Client: This site mixes exposed aromatic rings with acidic and basic side chains, so a binder has to cover greasy surface while accommodating charge. The target is a Paraburkholderia protein containing an RNA polymerase alpha subunit C-terminal domain, and the binder is a nanobody, numbered sequentially along its chain.

Target: MNGRVVEFERLESLGLPLRVENCLRSDGLWFIYELCERTEAELRTLRGMGDTSIRSIREALARRGLSLAQ

Starting nanobody: QVQLQESGGGLVQAGGSLRLSCAASGRIDDIWHIGWFRQAPGKEREFVATIVWSDGKTYYTDSVKGRFTISRDNAKNTVYLQMNSLKPDDTAVYYCAAFLYPTYDERSGRRYQYWGQGTQVTVSS

Modelled complex:
């Protein structure tokens, strides 16, 4: 696991902007750990996933001591 | 590849109970956890409950805590969802899903999730 163990916490507990959360959910992500398995490059392939969205994701993860995959 | 088959759905009155089953087969050694999700007509699919394959630890969404119990049969590669005190809002197609450890990804397009076909649960008021 990347950083701390975040077992089975749902994606919505991150407090992301709704449009960002919906984008991730539409790509089939349910749990925070699944987000931590994605690289920034992979996320940028999703429609609407630009610099602002990526920053919000990284900030939300960082508040939990987590990060995207390399 | 993992195959999942749900069963046990049906029509039940509010306050009643149902038990769903999810039988897993195929390359089950890579499974981290198996859970239940549901989708009501016109709504997004939502998480219900999951159980860790190796140690049996469970996690539930808030709306089902105290009413639903997820469990597994160690010998049968089967996960159960016991649903008690059913409400009309529980009406949905229930899907079983297996989530694999990330390090066991086959090069099959980053497929970490395997889903069953679903079983209908209808709770009448």
């Amino acid at each position: 696991m990347n950083g701390r163990v975040v077992e089975f916490e749902r994606l919505e507990s991150l407090g992301l902007p709704l449009r960002v959360e919906n984008c991730l959910r539409s790509d089939g992500l349910w749990f925070i750990y699944e987000l931590c398995e994605r690289t920034e490059a992979e996320l940028r392939t999703l429609r609407g996933m630009g610099d602002t969205s990526i920053r919000s994701i990284r900030e939300a993860l960082a508040r939990r001591g987590l990060s995207l995959a390399q | 590849q993992v195959q999942l088959q749900e069963s046990g759905g049906g029509l039940v009155q509010a306050g009643g109970s149902l038990r769903l089953s999810c039988a897993a087969s195929g390359r089950i050694d890579d499974i981290w956890h198996i859970g239940w999700f549901r989708q009501a007509p016109g709504k997004e699919r939502e998480f219900v409950a999951t159980i860790v394959w190796s140690d049996g630890k469970t996690y539930y969404t808030d709306s089902v805590k105290g009413r639903f119990t997820i469990s597994r049969d160690n010998a049968k590669n089967t996960v159960y969802l016991q649903m008690n005190s059913l409400k009309p809002d529980d009406t949905a197609v229930y899907y079983c899903a297996a989530f694999l450890y990330p390090t066991y990804d086959e090069r099959s397009g980053r497929r970490y999730q395997y889903w069953g076909q679903g079983t209908q649960v209808t709770v009448s008021s």

Consultant: All the structures and binding outcomes here are computed, not measured. In the starting model, the nanobody's CDR loops and framework together cover the target's F8, W30, F31 and Y33. Each variant is compared with the template, meaning the best design so far.

Client: Would F99→L be a predicted gain or loss for binding?

Consultant: A large loss. F99, in CDR3, rests against the target's W30, F31 and E34. With leucine, no reliable binding pose emerges. Leucine is still hydrophobic, but presumably cannot replace a flat ring among aromatic neighbours.

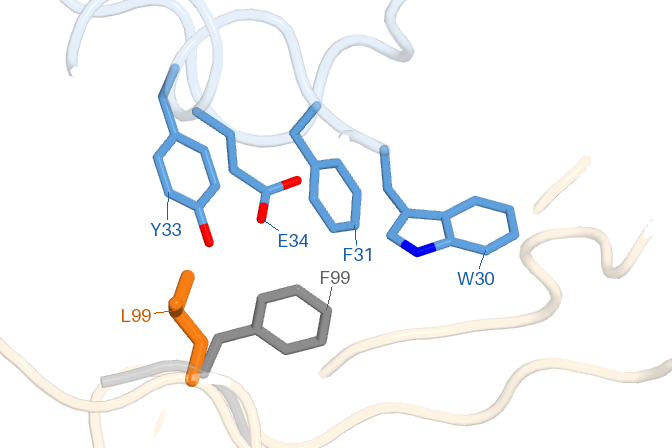
F99→L overlaid on the template's pose, with the old side chain gray, the new one orange and target W30, F31, Y33 and E34 blue. Throughout, dashed lines are the polar contacts of just the one model drawn; the text follows the consensus of the predictions, so the two can differ.

Client: Sort T50→Q by its prediction: stronger binder, weaker binder or no change.

Consultant: Much weaker. T50, in CDR2, lies against the target's F8, and the variant has no dependable pose. Glutamine's longer, polar side chain may fit poorly beside that ring.

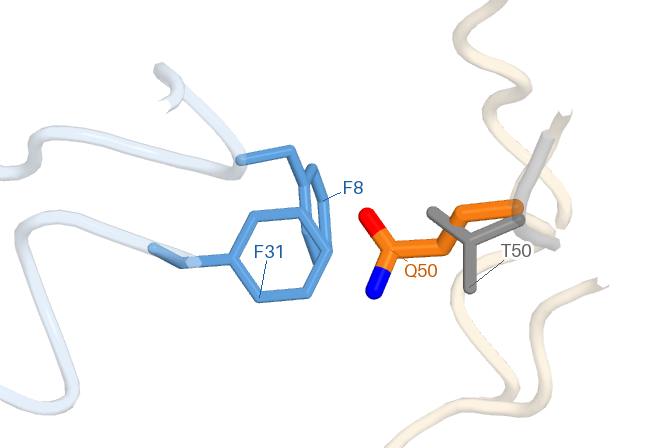
T50→Q overlaid on the template's pose, with target F8 and F31.

Client: Is the F99→I variant expected to bind less or more avidly than the template?

Consultant: Far less avidly, with no clear placement on the target. Isoleucine branches near the backbone and probably cannot cover the target's W30 and F31 as phenylalanine does.

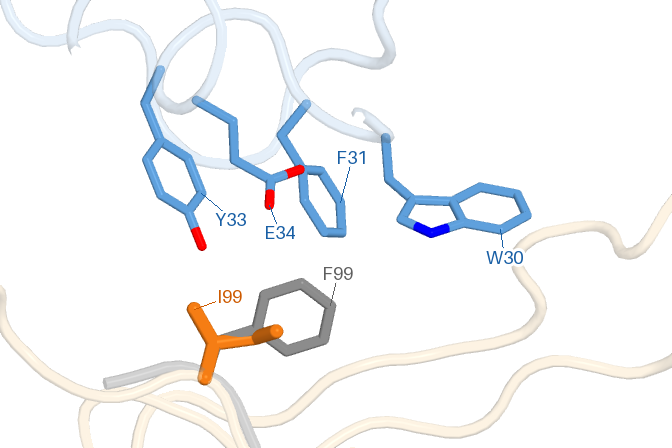
F99→I overlaid on the template's pose, with target W30, F31 and E34.

Client: Would H33→V change predicted binding?

Consultant: Yes, it becomes far weaker. The binder's H33, in CDR1, touches the target's F8, F31 and Y33 and hydrogen-bonds to that tyrosine. Valine offers neither a ring nor a polar group, which may be why the model finds no convincing pose.

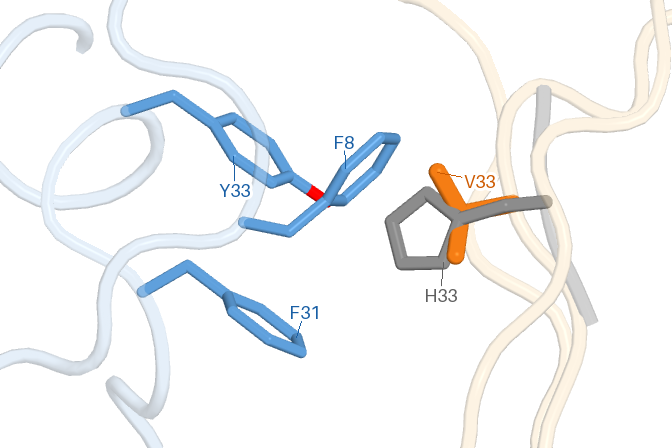
H33→V overlaid on the template's pose, with target F8, F31 and Y33.

Client: Is T50→V predicted to bind worse than the template?

Consultant: Yes, worse, though less severely than glutamine, and its pose is uncertain. Valine keeps threonine's shape beside the target's F8 but swaps the hydroxyl for a methyl. That suggests both shape and hydroxyl matter, although T50 shows no hydrogen bond to the target.

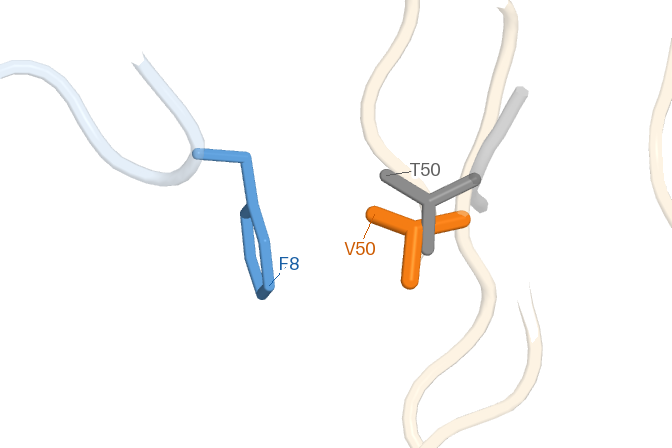
T50→V beside target F8.

Client: Is F99→A a gain or a loss in the model?

Consultant: A large loss, with no settled pose. Alanine removes the ring altogether, probably leaving a gap against the target's W30 and F31.

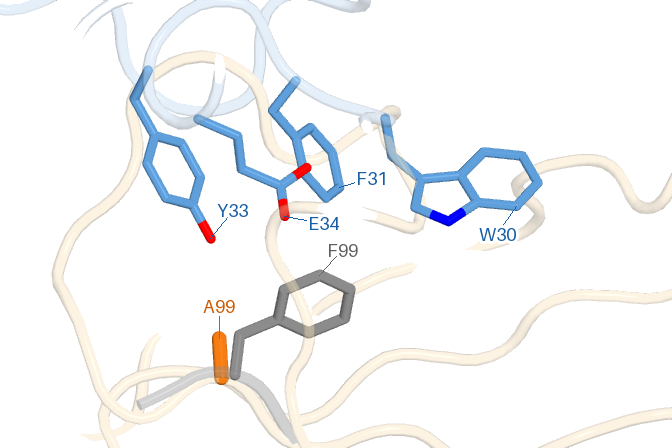
F99→A overlaid on the template's pose, with target W30, F31 and E34.

Client: Where does the prediction put V52→H: stronger, weaker or unchanged?

Consultant: Much weaker. V52, in CDR2, is another small residue against the target's F8. Histidine is bulkier and more polar and may crowd that ring, but the pose is too uncertain to tell.

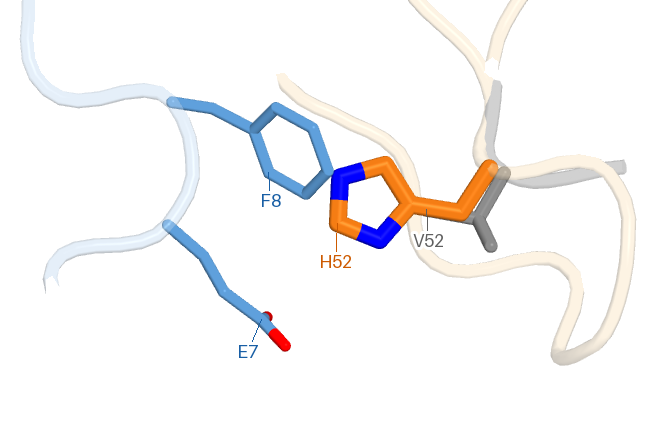
V52→H overlaid on the template's pose, with target E7 and F8.

Client: Is F99→Y expected to bind less or more avidly?

Consultant: Far less avidly, and without a trustworthy pose. Tyrosine keeps the ring, so aromaticity alone seems insufficient. Its hydroxyl may lack room or a partner near the target's W30, F31 and E34.

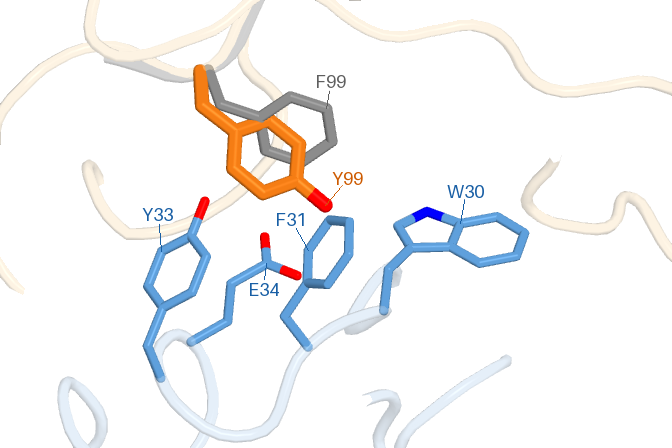
F99→Y overlaid on the template's pose, with target W30, F31 and E34.

Client: Would R110→Q make any difference to computed binding?

Consultant: Yes, it is far weaker, with no reliable pose. R110, in CDR3, has no persistent contact with the target, so the contacts don't explain this. It might support the loop's shape or supply useful positive charge.

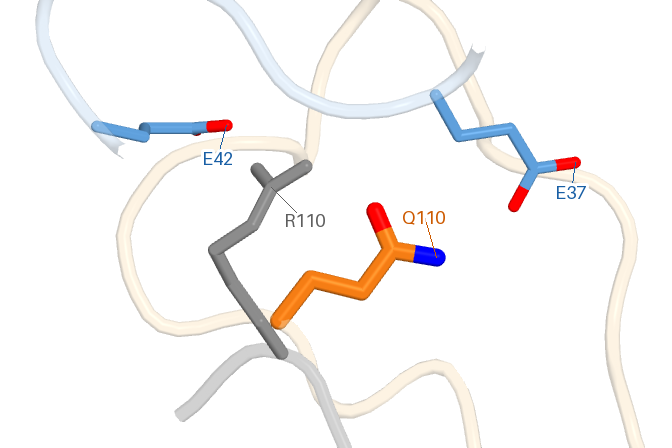
R110→Q with target E37 and E42.

Client: Does Q113→L come out worse in the prediction?

Consultant: Yes, far worse. Q113, in CDR3, hydrogen-bonds to the target's G28 backbone and to E34. Leucine's side chain can make neither bond, a likely reason that no clear pose remains.

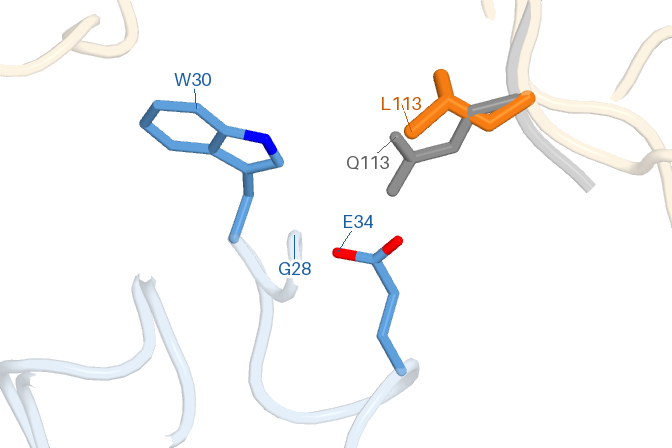
Q113→L overlaid on the template's pose, with target G28, W30 and E34.

Client: Would P102→R be a predicted gain or loss?

Consultant: A gain. P102, in CDR3, simply rests against the target's E37. Arginine keeps that contact, hydrogen-bonds to E37's backbone and forms a salt bridge with the target's E42. These additions apparently outweigh the like charge of the target's nearby R38. This variant becomes the template.

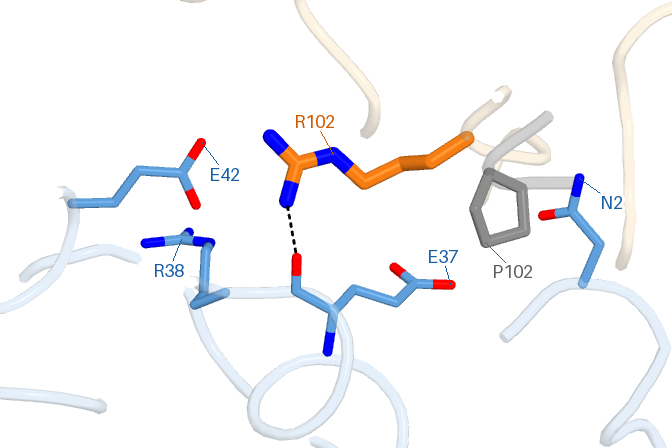
P102→R with target E37, R38 and E42.

Client: On this template, sort F99→Y by its prediction: stronger, weaker or no change.

Consultant: Much weaker. This time there is a pose to read. Tyrosine still touches the target's F31 and E34 but loses W30, and the binder's H33 loses its contact with F31. The hydroxyl seems to disturb the fit of the surrounding rings.

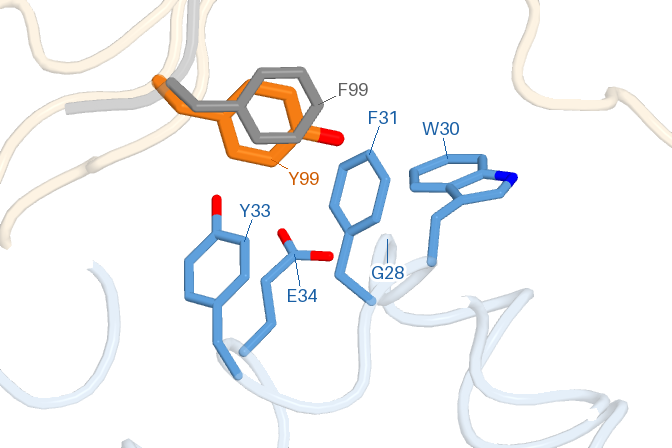
F99→Y with target W30, F31, Y33 and E34.

Client: Is F99→K expected to bind less or more avidly?

Consultant: Far less avidly, with no dependable pose. Lysine could in principle pair with the target's E34, but it gives up the ring and probably puts a charge against the hydrophobic W30 and F31.

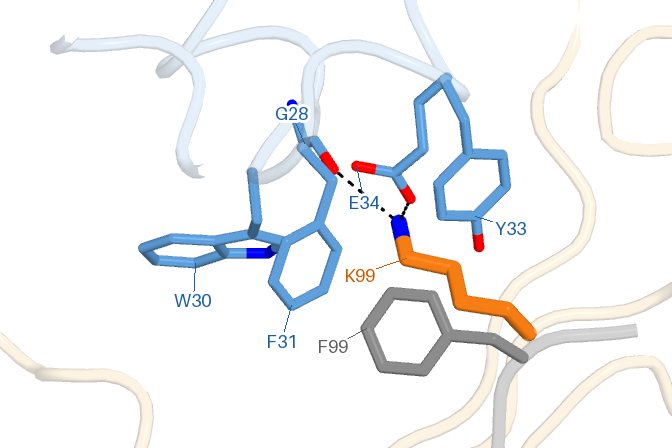
F99→K with target W30, F31 and E34.

Client: Would W32→Y alter predicted binding?

Consultant: Yes, it strengthens it. W32, in CDR1, lies against the target's F8 and Y33. Tyrosine preserves both contacts and adds a hydrogen bond to the target's E7, so its hydroxyl appears to have a useful partner. The template now carries W32→Y/P102→R.

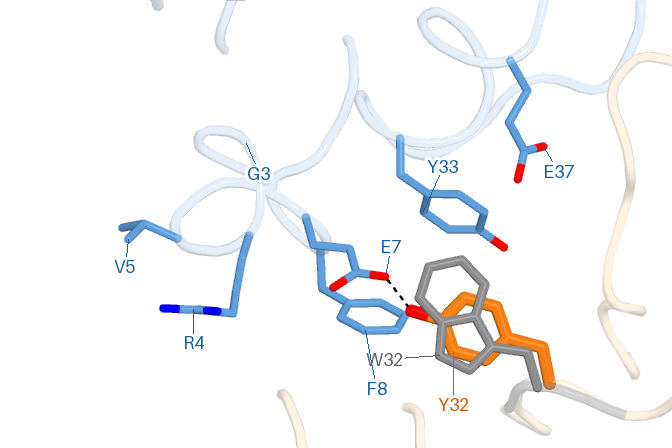
W32→Y with target E7, F8 and Y33.

Client: Is F99→V modelled as worse than this template?

Consultant: Yes, far worse, and no convincing pose forms. Valine is probably too short to span the target's W30, F31 and E34 as phenylalanine does.

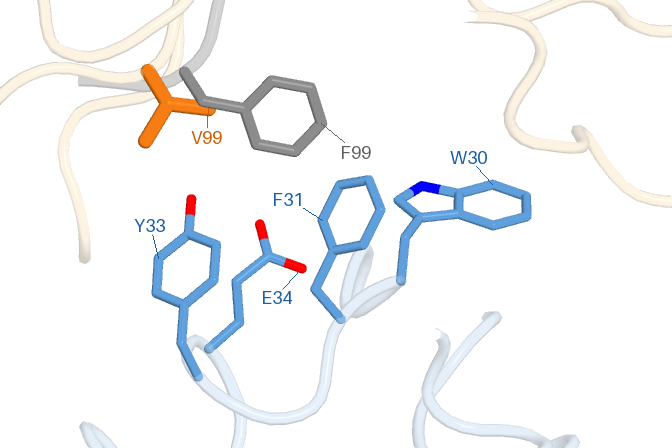
F99→V with target W30, F31 and E34.

Client: Is Y101→K a computed gain or loss?

Consultant: A gain. Y101, in CDR3, makes no lasting contact with the target, whereas lysine forms a salt bridge with the target's E37. The backbone of the binder's R102 also gains a hydrogen bond to E37, suggesting that the loop sits more snugly against this acidic patch. The edit joins the template.

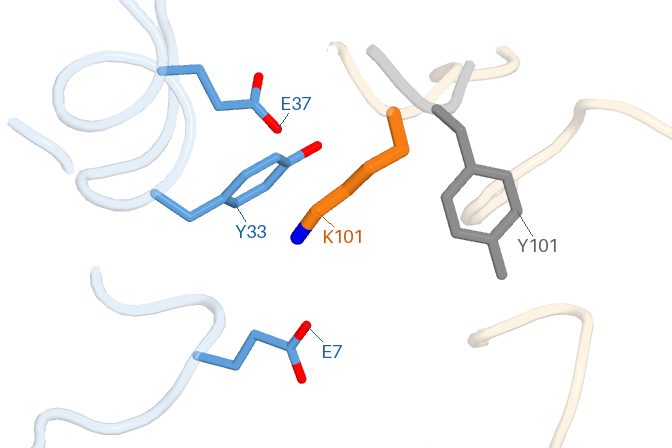
Y101→K with target E7, Y33 and E37.

Client: Which bin does the prediction give Y112→R: stronger, weaker or no change?

Consultant: Essentially no change. Y112, in CDR3, has no stable target contact. Arginine there forms a salt bridge with the target's E42 and approaches its R38. Meanwhile, the binder's R102 loses its own bridge to E42, its closeness to R38 and its backbone hydrogen bond to E37. One arginine seems merely to replace the other, and the template keeps Y112.

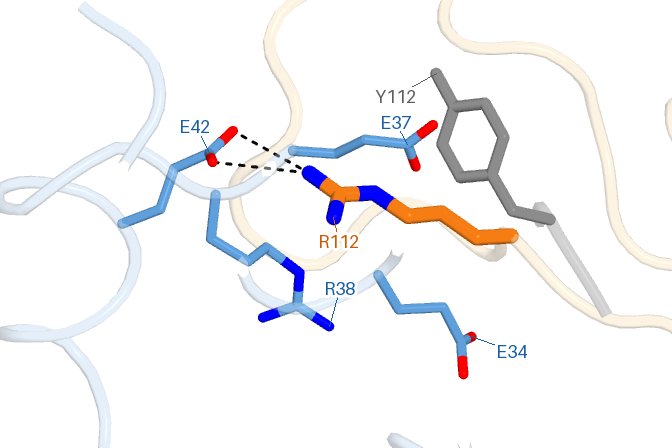
Y112→R with target E37, R38 and E42.

Client: Is R102→P expected to bind less or more avidly than the template?

Consultant: Far less avidly. Proline still touches the target's E37 and avoids the like charge of R38, but the salt bridge to E42 is gone. So is the backbone hydrogen bond to E37, which fits proline's lack of a backbone NH. Arginine stays.

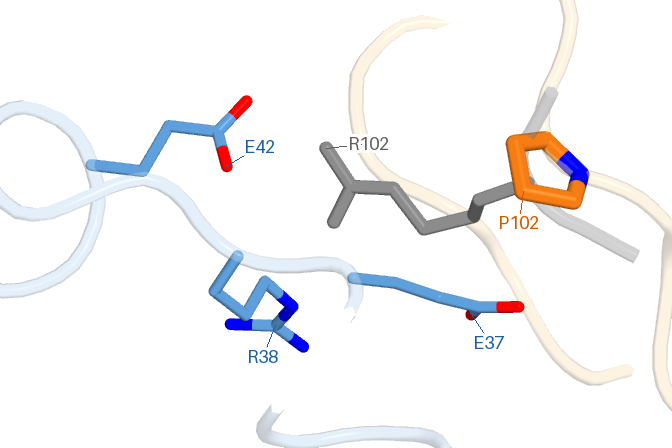
R102→P with target E37, R38 and E42.

Client: Which design is best overall?

Consultant: The one carrying W32→Y/Y101→K/P102→R. It is predicted to bind far better than the starting nanobody, with moderate confidence in the modelled interface.

Final nanobody: QVQLQESGGGLVQAGGSLRLSCAASGRIDDIYHIGWFRQAPGKEREFVATIVWSDGKTYYTDSVKGRFTISRDNAKNTVYLQMNSLKPDDTAVYYCAAFLKRTYDERSGRRYQYWGQGTQVTVSS

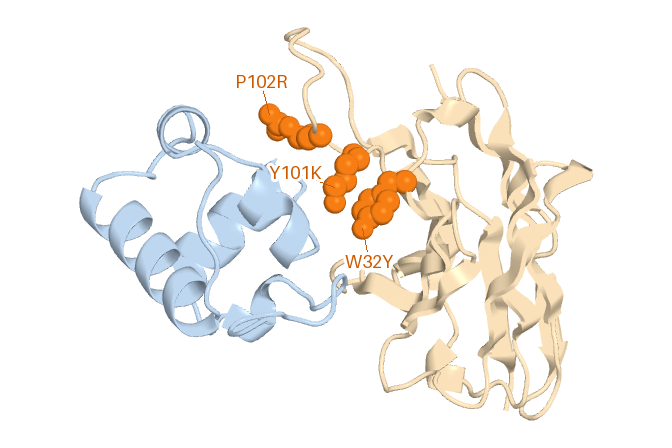
The whole final complex, with the target pale blue, the binder pale orange and side chains that differ from the start as orange spheres.

Client: What does this target want from a binder?

Consultant: The predictions favor a closely fitted aromatic core with polar partners around it. Against the target's W30 and F31, they favor phenylalanine at binder position 99 over every aliphatic, charged or hydroxyl-bearing replacement tried. Around the target's F8, they favor the binder's H33 for its ring and hydrogen bond, and the compact T50 and V52. The binder's F37, R45, F47, Y59, T61 and W115 also contact the target, though no variant tests them.

Toward the target's glutamates, the predictions favor the binder's Y32 for E7, Q113 for E34, K101 for E37 and R102 for E42. They disfavor bulkier polar residues at 50 and 52, valine at 33 or 50, leucine at 113 and proline at 102. They also favor keeping R110, despite its lack of steady contact. Positive charge seems most useful where it finds an acid of its own, since a second arginine aimed at the target's E42 brings no predicted gain.